A glycine near the end of a helix, with no side chain to shield its backbone, is the most distinctive residue of this site on the anti-sigma factor antagonist from Amycolatopsis thermoflava. The binder is a nanobody, numbered sequentially along its chain. All structures and outcomes here are computed, not measured, and each effect reflects how a predicted interface is rated.

Target sequence: MEGSERQREWPQDVWDVAAVTVEHVDTIVVVTARGDFDLVTVPRLRAALAQALAGEPSPAVLVVDLTEVTFFGAAAMAALLEAGEIGGESTELRLAASEQSQRFLRIGGLDQIFTLYRSLEGALST

Starting nanobody: EVQLVESGGGVVQPGGSLRLSCVASRILTDSDIMAWYRQTPGNQRDWLATILIGGIPVYADSVKGRFTVSRDNAKNTVYLQMNSLRPEDTALYYCRDLGRKYWGQGTLVTVSS

A model of the two together, with the target as the first chain:
Amino acid sequence: MEGSERQREWPQDVWDVAAVTVEHVDTIVVVTARGDFDLVTVPRLRAALAQALAGEPSPAVLVVDLTEVTFFGAAAMAALLEAGEIGGESTELRLAASEQSQRFLRIGGLDQIFTLYRSLEGALST
Amino acid sequence: EVQLVESGGGVVQPGGSLRLSCVASRILTDSDIMAWYRQTPGNQRDWLATILIGGIPVYADSVKGRFTVSRDNAKNTVYLQMNSLRPEDTALYYCRDLGRKYWGQGTLVTVSS
């Protein structure tokens, strides 16, 4: 194993503050996000949303699971709005959000635009 | 009666600026979410910018740095300031109340030398 490191005062986990995955559940595509989404980290979310919407065929339902999101800033809200526009009438976009992450969405008013579900399971069950 | 009326469109040279206005027929507050879109013939409407609750602006990458959205609730008006205009910005521009899902009728912007 390599023993030479320059990083001492900042654990590696501090710099890996956001993760996004895409999976298919039957005919539903699920984009799952974890951690903090700001101007620096949002490109990961934006890329995952674009990938999910570009499928063949495009999905009838896209679930964005935000239940493990700890911060959701204006750049992330923009990414969701863009995804809603790309999906248009063809794709129903649903947001799964914990009580904490719903607060971020409500601050921006995204609850007026998207349907919020309390859990991923709720968002998947119609 | 129309709920949103856009104005301020016109013909401008490349590199020029225009300010579009969208006047609402009802009182706007900081709880209203307003957006701007544009459309060319035969294409879907493109989202450009949204002003979220609390006046928080968000932009599509294609216009970030060139366009600015703002709101004057005392005038029931949302603005789109467009700078450094290019021929590809030629389009019909719409405002939309995202919460109530209204569209305006649009105002035409032509960027041409």

That glycine is the target's Gly108. Around it lie the target's Gly109, Leu110, Gln112 and Ile113, and a neighbouring helix presents Ala74, Met77, Ala78, Leu81, Glu82 and Glu85. Each round mutates the parent sequence, meaning the best nanobody so far, and is compared with it.

Round 1. What's the verdict on p.Ile53Ser + p.Arg96Lys? Ile53 in CDR2 rests on target Gly108 and Gly109 and shares a backbone hydrogen bond with Gly108. Arg96 in CDR3 has no lasting target contact.

Prediction: Favourable, with improved binding. Ser53 keeps the bond and the Gly108 contact, while Lys96 stays unengaged. A polar residue may suit the exposed target backbone, but neither mutation can be credited alone. Both enter the parent sequence.

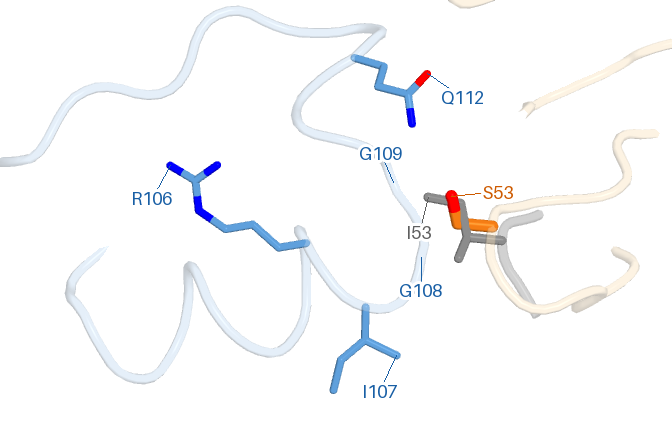
The p.Ile53Ser mutation beside target Gly108, Gly109 and Gln112, with the old side chain gray, the new one orange and target residues blue. These views use one predicted model apiece and draw its polar contacts as dashes; the text goes by what most predictions agree on, which may be fewer bonds.

Round 2. Does p.Leu52Tyr help or hurt? Leu52 in CDR2 nestles against target Met77 and Gly108.

Prediction: It hurts badly. The nanobody can no longer be placed reliably on the target. Tyrosine's ring and hydroxyl may fit poorly in the nonpolar space between the helices.

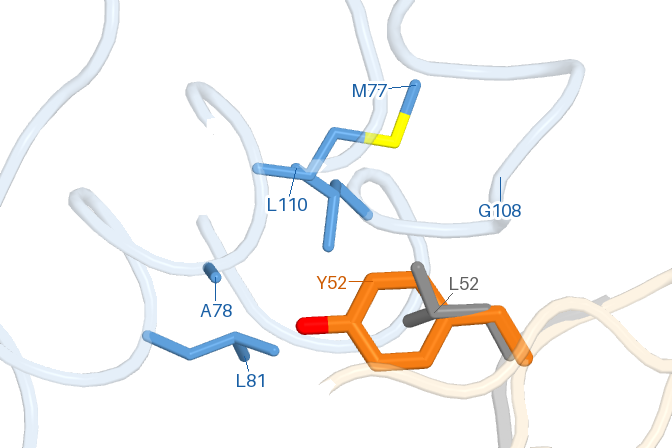
The p.Leu52Tyr variant laid onto the earlier pose, near target Met77, Leu81 and Gly108.

Round 3. Is there any binding benefit from p.Ile33Leu + p.Ser53Asp? Ile33 in CDR1 lies against target Gly109, Gln112 and Ile113, and Ser53 bonds to Gly108.

Prediction: None; the pair is a serious liability. No dependable complex emerges. Leucine's different branching or aspartate's charge near backbone carbonyls could be responsible.

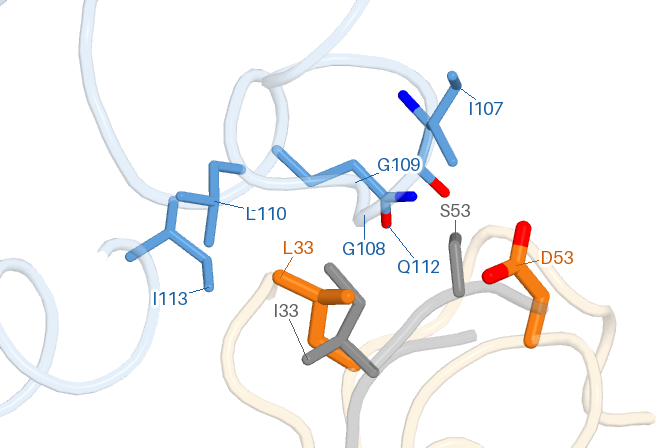
The p.Ile33Leu + p.Ser53Asp variant laid onto the earlier pose, near target Gly108, Gly109, Gln112 and Ile113.

Round 4. What happens to binding when the nanobody carries p.Leu52Pro + p.Gly99His? Leu52 contacts target Met77 and Gly108, while Gly99 in CDR3 only grazes Gln112.

Prediction: Binding probably deteriorates sharply. The binding position becomes uncertain. Proline could distort CDR2 beside its backbone bond to the target, though the histidine may share the blame.

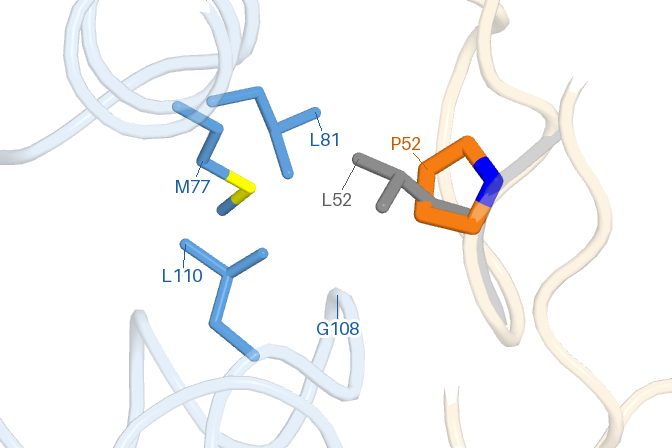
The p.Leu52Pro mutation laid onto the earlier pose, near target Met77 and Gly108.

Round 5. Would p.Leu98Gly make the binder better? Leu98 in CDR3 leans on target Ile113.

Prediction: Probably not; it looks far worse. No convincing arrangement is found. Removing the side chain likely sacrifices hydrophobic packing and loosens the loop.

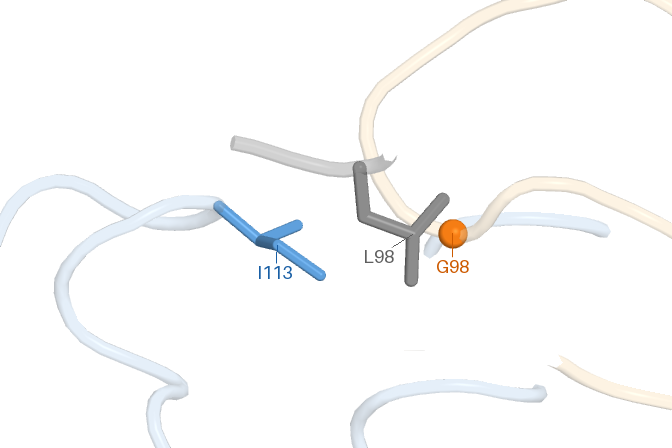
The p.Leu98Gly mutation beside target Ile113.

Round 6. Gain, loss or no change from p.Gly99Ile? Gly99 makes only glancing contact with target Gln112.

Prediction: Gain. Ile99 settles against Gln112, which the binder's Ile33 stops contacting. The branched side chain probably adds useful surface and may stiffen CDR3. It joins the parent sequence.

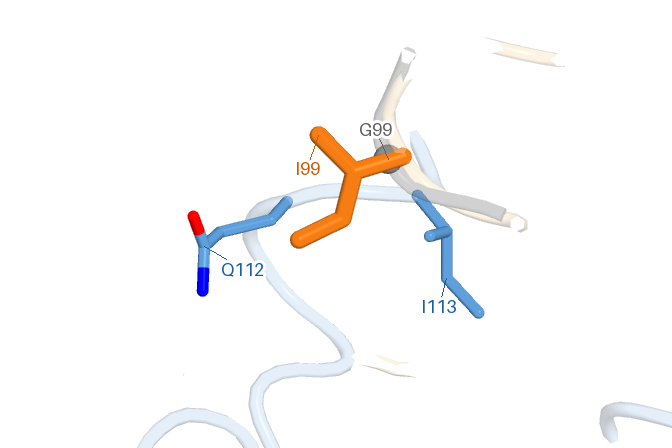
The p.Gly99Ile mutation beside target Gln112 and Ile113.

Round 7. What's the verdict on p.Ile56Val? Ile56 in CDR2 brushes target Ala74, Ile107 and Gly108.

Prediction: Unfavourable, with weaker binding. Val56 grazes only Ala74, and the binder's Trp47 loses target Glu85. Even light contacts may help seal the interface's edge.

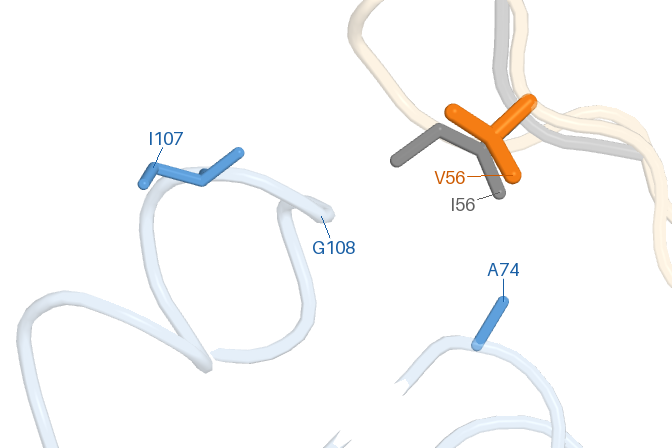
The p.Ile56Val mutation near target Ala74, Ile107 and Gly108.

Round 8. Does p.Ile56Val + p.Ile99Leu help or hurt? Ile56 skims target Ala74, Ile107 and Gly108, and Ile99 rests on Gln112.

Prediction: It hurts greatly. Val56 again only brushes Ala74, while Leu99 still meets Gln112. The loss exceeds that from Val56 alone, suggesting that isoleucine's shape matters at 99, although the contacts don't show why.

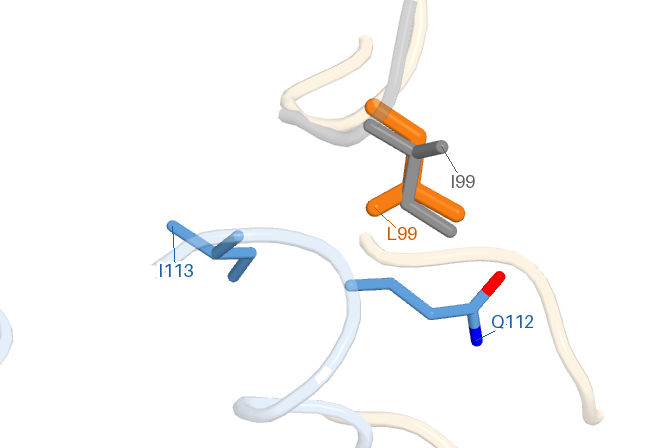
The p.Ile99Leu mutation beside target Gln112 and Ile113.

Round 9. Is there any binding benefit from p.Val58Met? Val58 in CDR2 sits on target Ala74 and Ala78.

Prediction: None; it is a major liability. Met58 also reaches Met77, but the binder's Thr50 loses target Leu81 and its Trp47 loses Glu85. Alanines make a flat surface, which a longer side chain may hold at a distance.

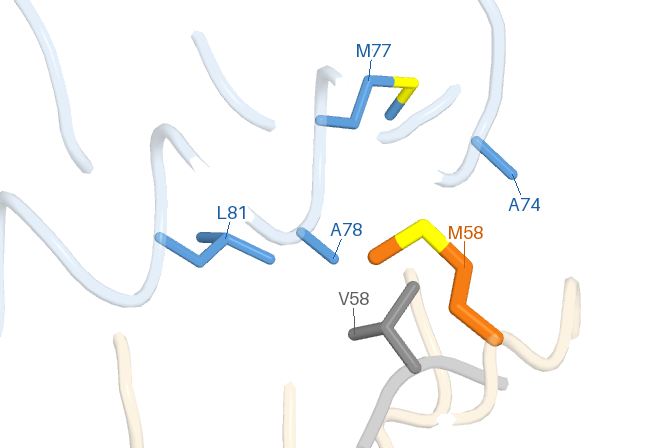
The p.Val58Met mutation near target Ala74, Met77, Ala78 and Leu81.

Round 10. What happens to binding with p.Ser53Arg? Ser53 touches target Gly108 and bonds to it backbone to backbone.

Prediction: Binding probably stays level. Arg53 keeps that bond, lies along target Ile107 to Gly109, forms a salt bridge with Asp111, and hydrogen-bonds to Gln112 and the Arg106 backbone. The cost of immobilising and desolvating arginine may cancel these additions. Ser53 stays.

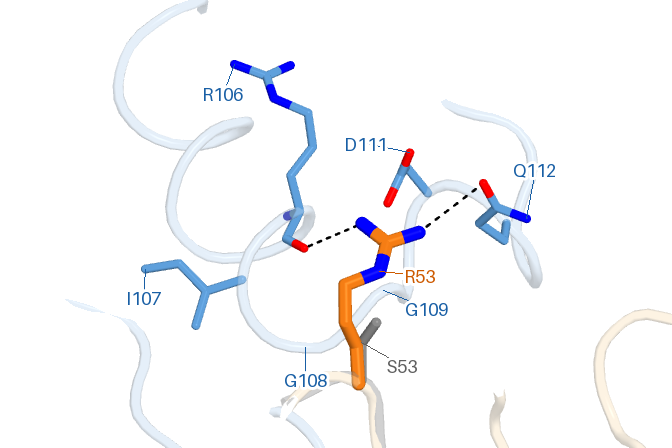
The p.Ser53Arg mutation among target Arg106, Gly108, Asp111 and Gln112.

Round 11. Would p.Ile33Gln make the binder better? Ile33 now covers target Gly109 and Ile113.

Prediction: Probably not; it looks much worse. The model finds no trustworthy placement. A polar amide is likely a poor substitute on this nonpolar patch.

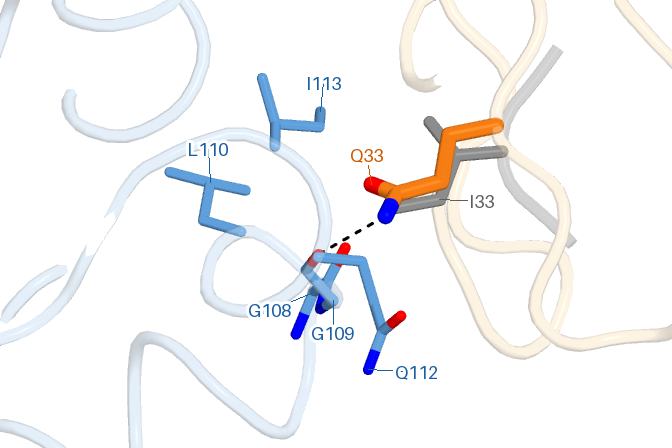
The p.Ile33Gln variant laid onto the earlier pose, near target Gly109 and Ile113.

Round 12. Gain, loss or no change from p.Val58Tyr? Val58 fits against target Ala74 and Ala78.

Prediction: A large loss. The nanobody docks differently, with Tyr58 against target Arg46 and Ala47 and hydrogen-bonded to the Pro43 backbone. The ring is probably too bulky for the original seat.

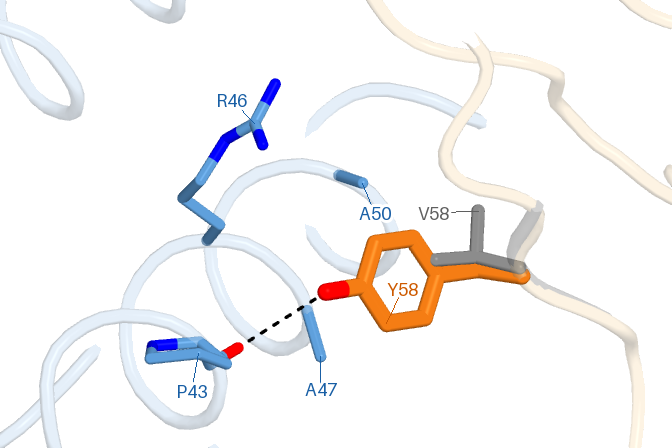
The p.Val58Tyr mutation near target Pro43, Arg46 and Ala47, with the old binder laid onto the new pose.

Round 13. What's the verdict on p.Tyr59Asn? Tyr59 in CDR2 has only marginal contact with target Glu82.

Prediction: Neutral, with binding essentially unchanged. Asn59 just grazes Ala78, and the binder's Asp61 no longer sits near the like-charged target Glu82. Position 59 seems peripheral, and Tyr59 stays.

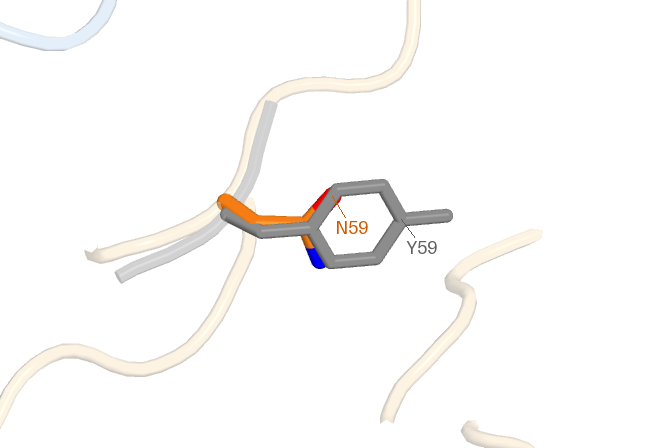
The p.Tyr59Asn mutation, with no target residue close enough to be drawn.

Round 14. Does p.Leu98Phe help or hurt? Leu98 rests on target Ile113.

Prediction: It helps. Phe98 spans target Leu81, Glu85 and Ile113, probably filling the space between the helices more fully. The binder's Tyr37 and Trp47 give up Glu85, but its Leu52 reaches Ala74, and its Ser53 adds hydrogen bonds to Gln112 and the Gly108 backbone. Phe98 enters the parent sequence.

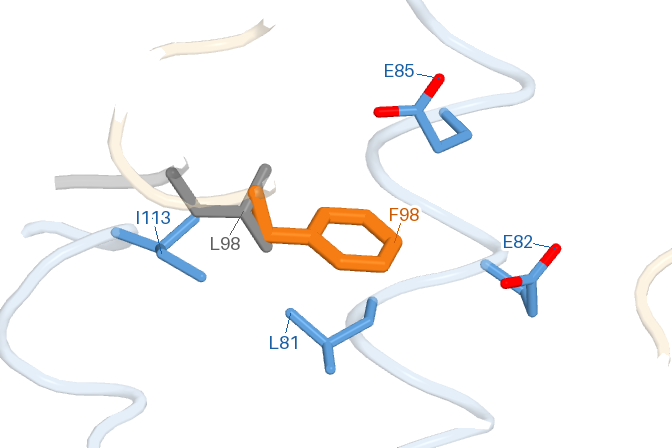
The p.Leu98Phe mutation among target Leu81, Glu85 and Ile113.

Round 15. Is there any binding benefit from p.Ser31Ala + p.Phe98Ile? The backbone of Ser31 in CDR1 hydrogen-bonds to target Gln112, and Phe98 contacts Leu81, Glu85 and Ile113.

Prediction: None; this is a severe liability. Ala31 merely grazes Gln112, and Ile98 keeps only Ile113. Several shifts from round 14 reverse, which points to the missing ring, but the two mutations are not tested separately.

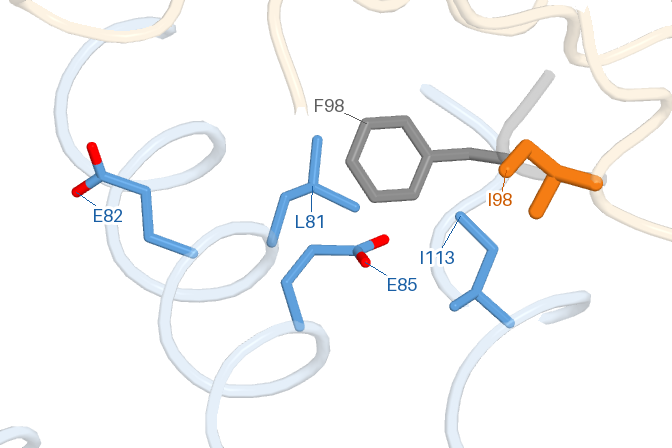
The p.Phe98Ile mutation near target Leu81, Glu85 and Ile113.

Round 16. What happens to binding with p.Ser53Leu? Ser53 now hydrogen-bonds to both target Gly108 and Gln112.

Prediction: Binding probably deteriorates a great deal. Leu53 keeps the backbone bond and touches Gly108 and Gly109, but lacks serine's side-chain bonds. The binder's Ser31 also loses target Gln112, and its Ile99 loses Ile113. Since arginine is tolerated here, lost polarity is a likelier cause than size.

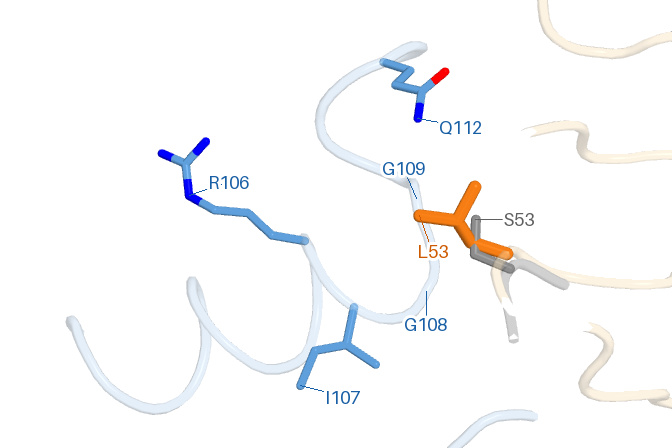
The p.Ser53Leu mutation beside target Gly108, Gly109 and Gln112.

Round 17. Would p.Leu52Phe make the binder better? Leu52 contacts target Ala74, Met77 and Gly108.

Prediction: Probably not; it looks far worse. Phe52 trades Ala74 for Ala78, Leu81 and Leu110, while the binder's Ser53 loses its bond to target Gln112. Together with the tyrosine result, this suggests that an aromatic ring crowds the spot.

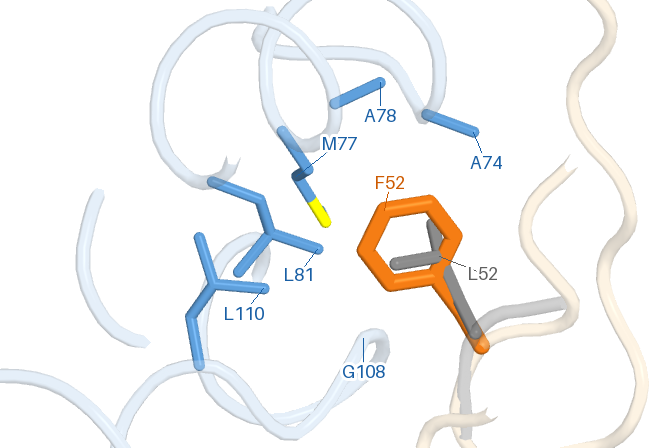
The p.Leu52Phe mutation among target Met77, Ala78, Leu81, Gly108 and Leu110.

Round 18. Gain, loss or no change from p.Val58Leu? Val58 now lies across target Ala74, Ala75 and Ala78.

Prediction: A large loss. Leu58 misses Ala75, and the binder's Trp47, Leu52 and Lys96 lose target Glu82, Ala74 and Glu85, respectively. As with methionine and tyrosine, extra bulk probably prevents a close approach.

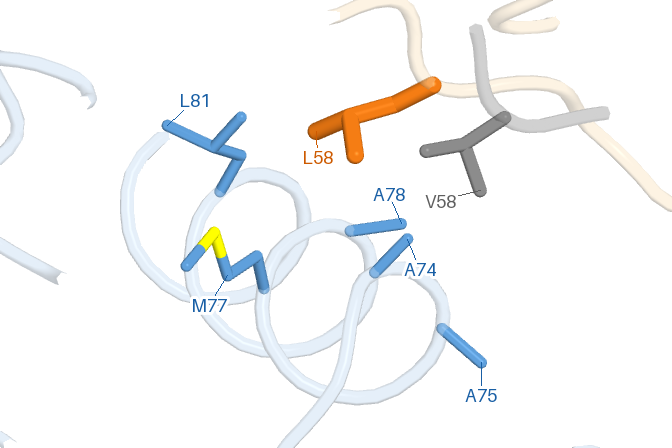
The p.Val58Leu mutation against target Ala74, Ala75 and Ala78.

Round 19. What's the verdict on p.Phe98Trp? Phe98 sits among target Leu81, Glu85 and Ile113.

Prediction: Unfavourable, with weaker binding. Trp98 touches the same residues, but the binder's Lys96 no longer lies against target Glu85. The larger ring may overfill the space.

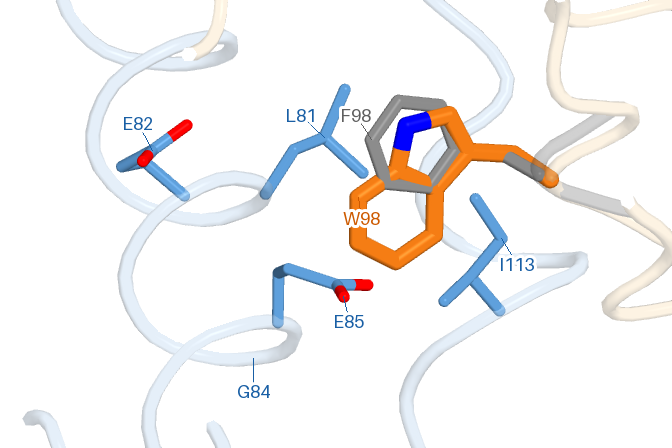
The p.Phe98Trp mutation among target Leu81, Glu85 and Ile113.

The best design is the one from round 14, carrying p.Ile53Ser + p.Arg96Lys + p.Leu98Phe + p.Gly99Ile. It is predicted to bind far better than the starting nanobody, with a confidently modelled interface.

Final nanobody: EVQLVESGGGVVQPGGSLRLSCVASRILTDSDIMAWYRQTPGNQRDWLATILSGGIPVYADSVKGRFTVSRDNAKNTVYLQMNSLRPEDTALYYCKDFIRKYWGQGTLVTVSS

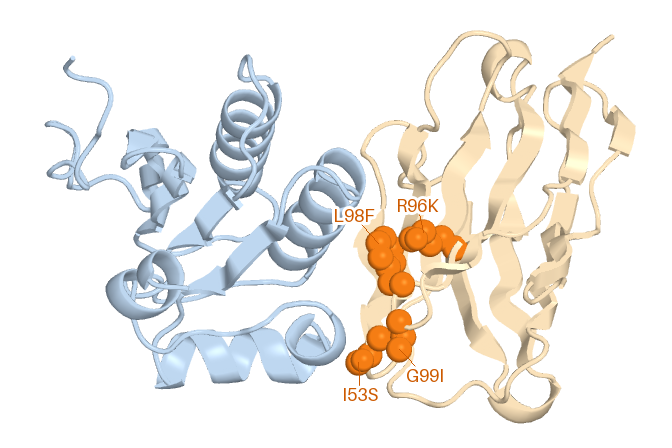
The whole final complex, with the target pale blue, the binder pale orange and the side chains that differ from the start as orange spheres.

For this target, the predictions favour closely fitted nonpolar side chains around a backbone bond to Gly108. In CDR2, that means compact valine at 58 over the target's alanines, leucine at 52 against Met77, and isoleucine at 56 on the rim. Position 53 appears to need a hydrogen-bond donor, and serine suffices. In CDR3, phenylalanine at 98 links target Leu81 to Ile113, and isoleucine at 99 covers Gln112 and Ile113. In CDR1, position 33 favours nonpolar isoleucine over target Gly109, while the Ser31 backbone bonds to Gln112. The binder's Trp47 rests on target Ala78 and Glu82, its Tyr37 hydrogen-bonds to Glu82, and its Lys96 forms a salt bridge with Glu85, though none of these three is tested alone.

The predictions argue against aromatic rings at 52, anything larger than valine at 58, leucine at 53, glutamine at 33, and either glycine or tryptophan at 98. Extra contacts at one position are not enough, particularly when they come at the expense of contacts elsewhere.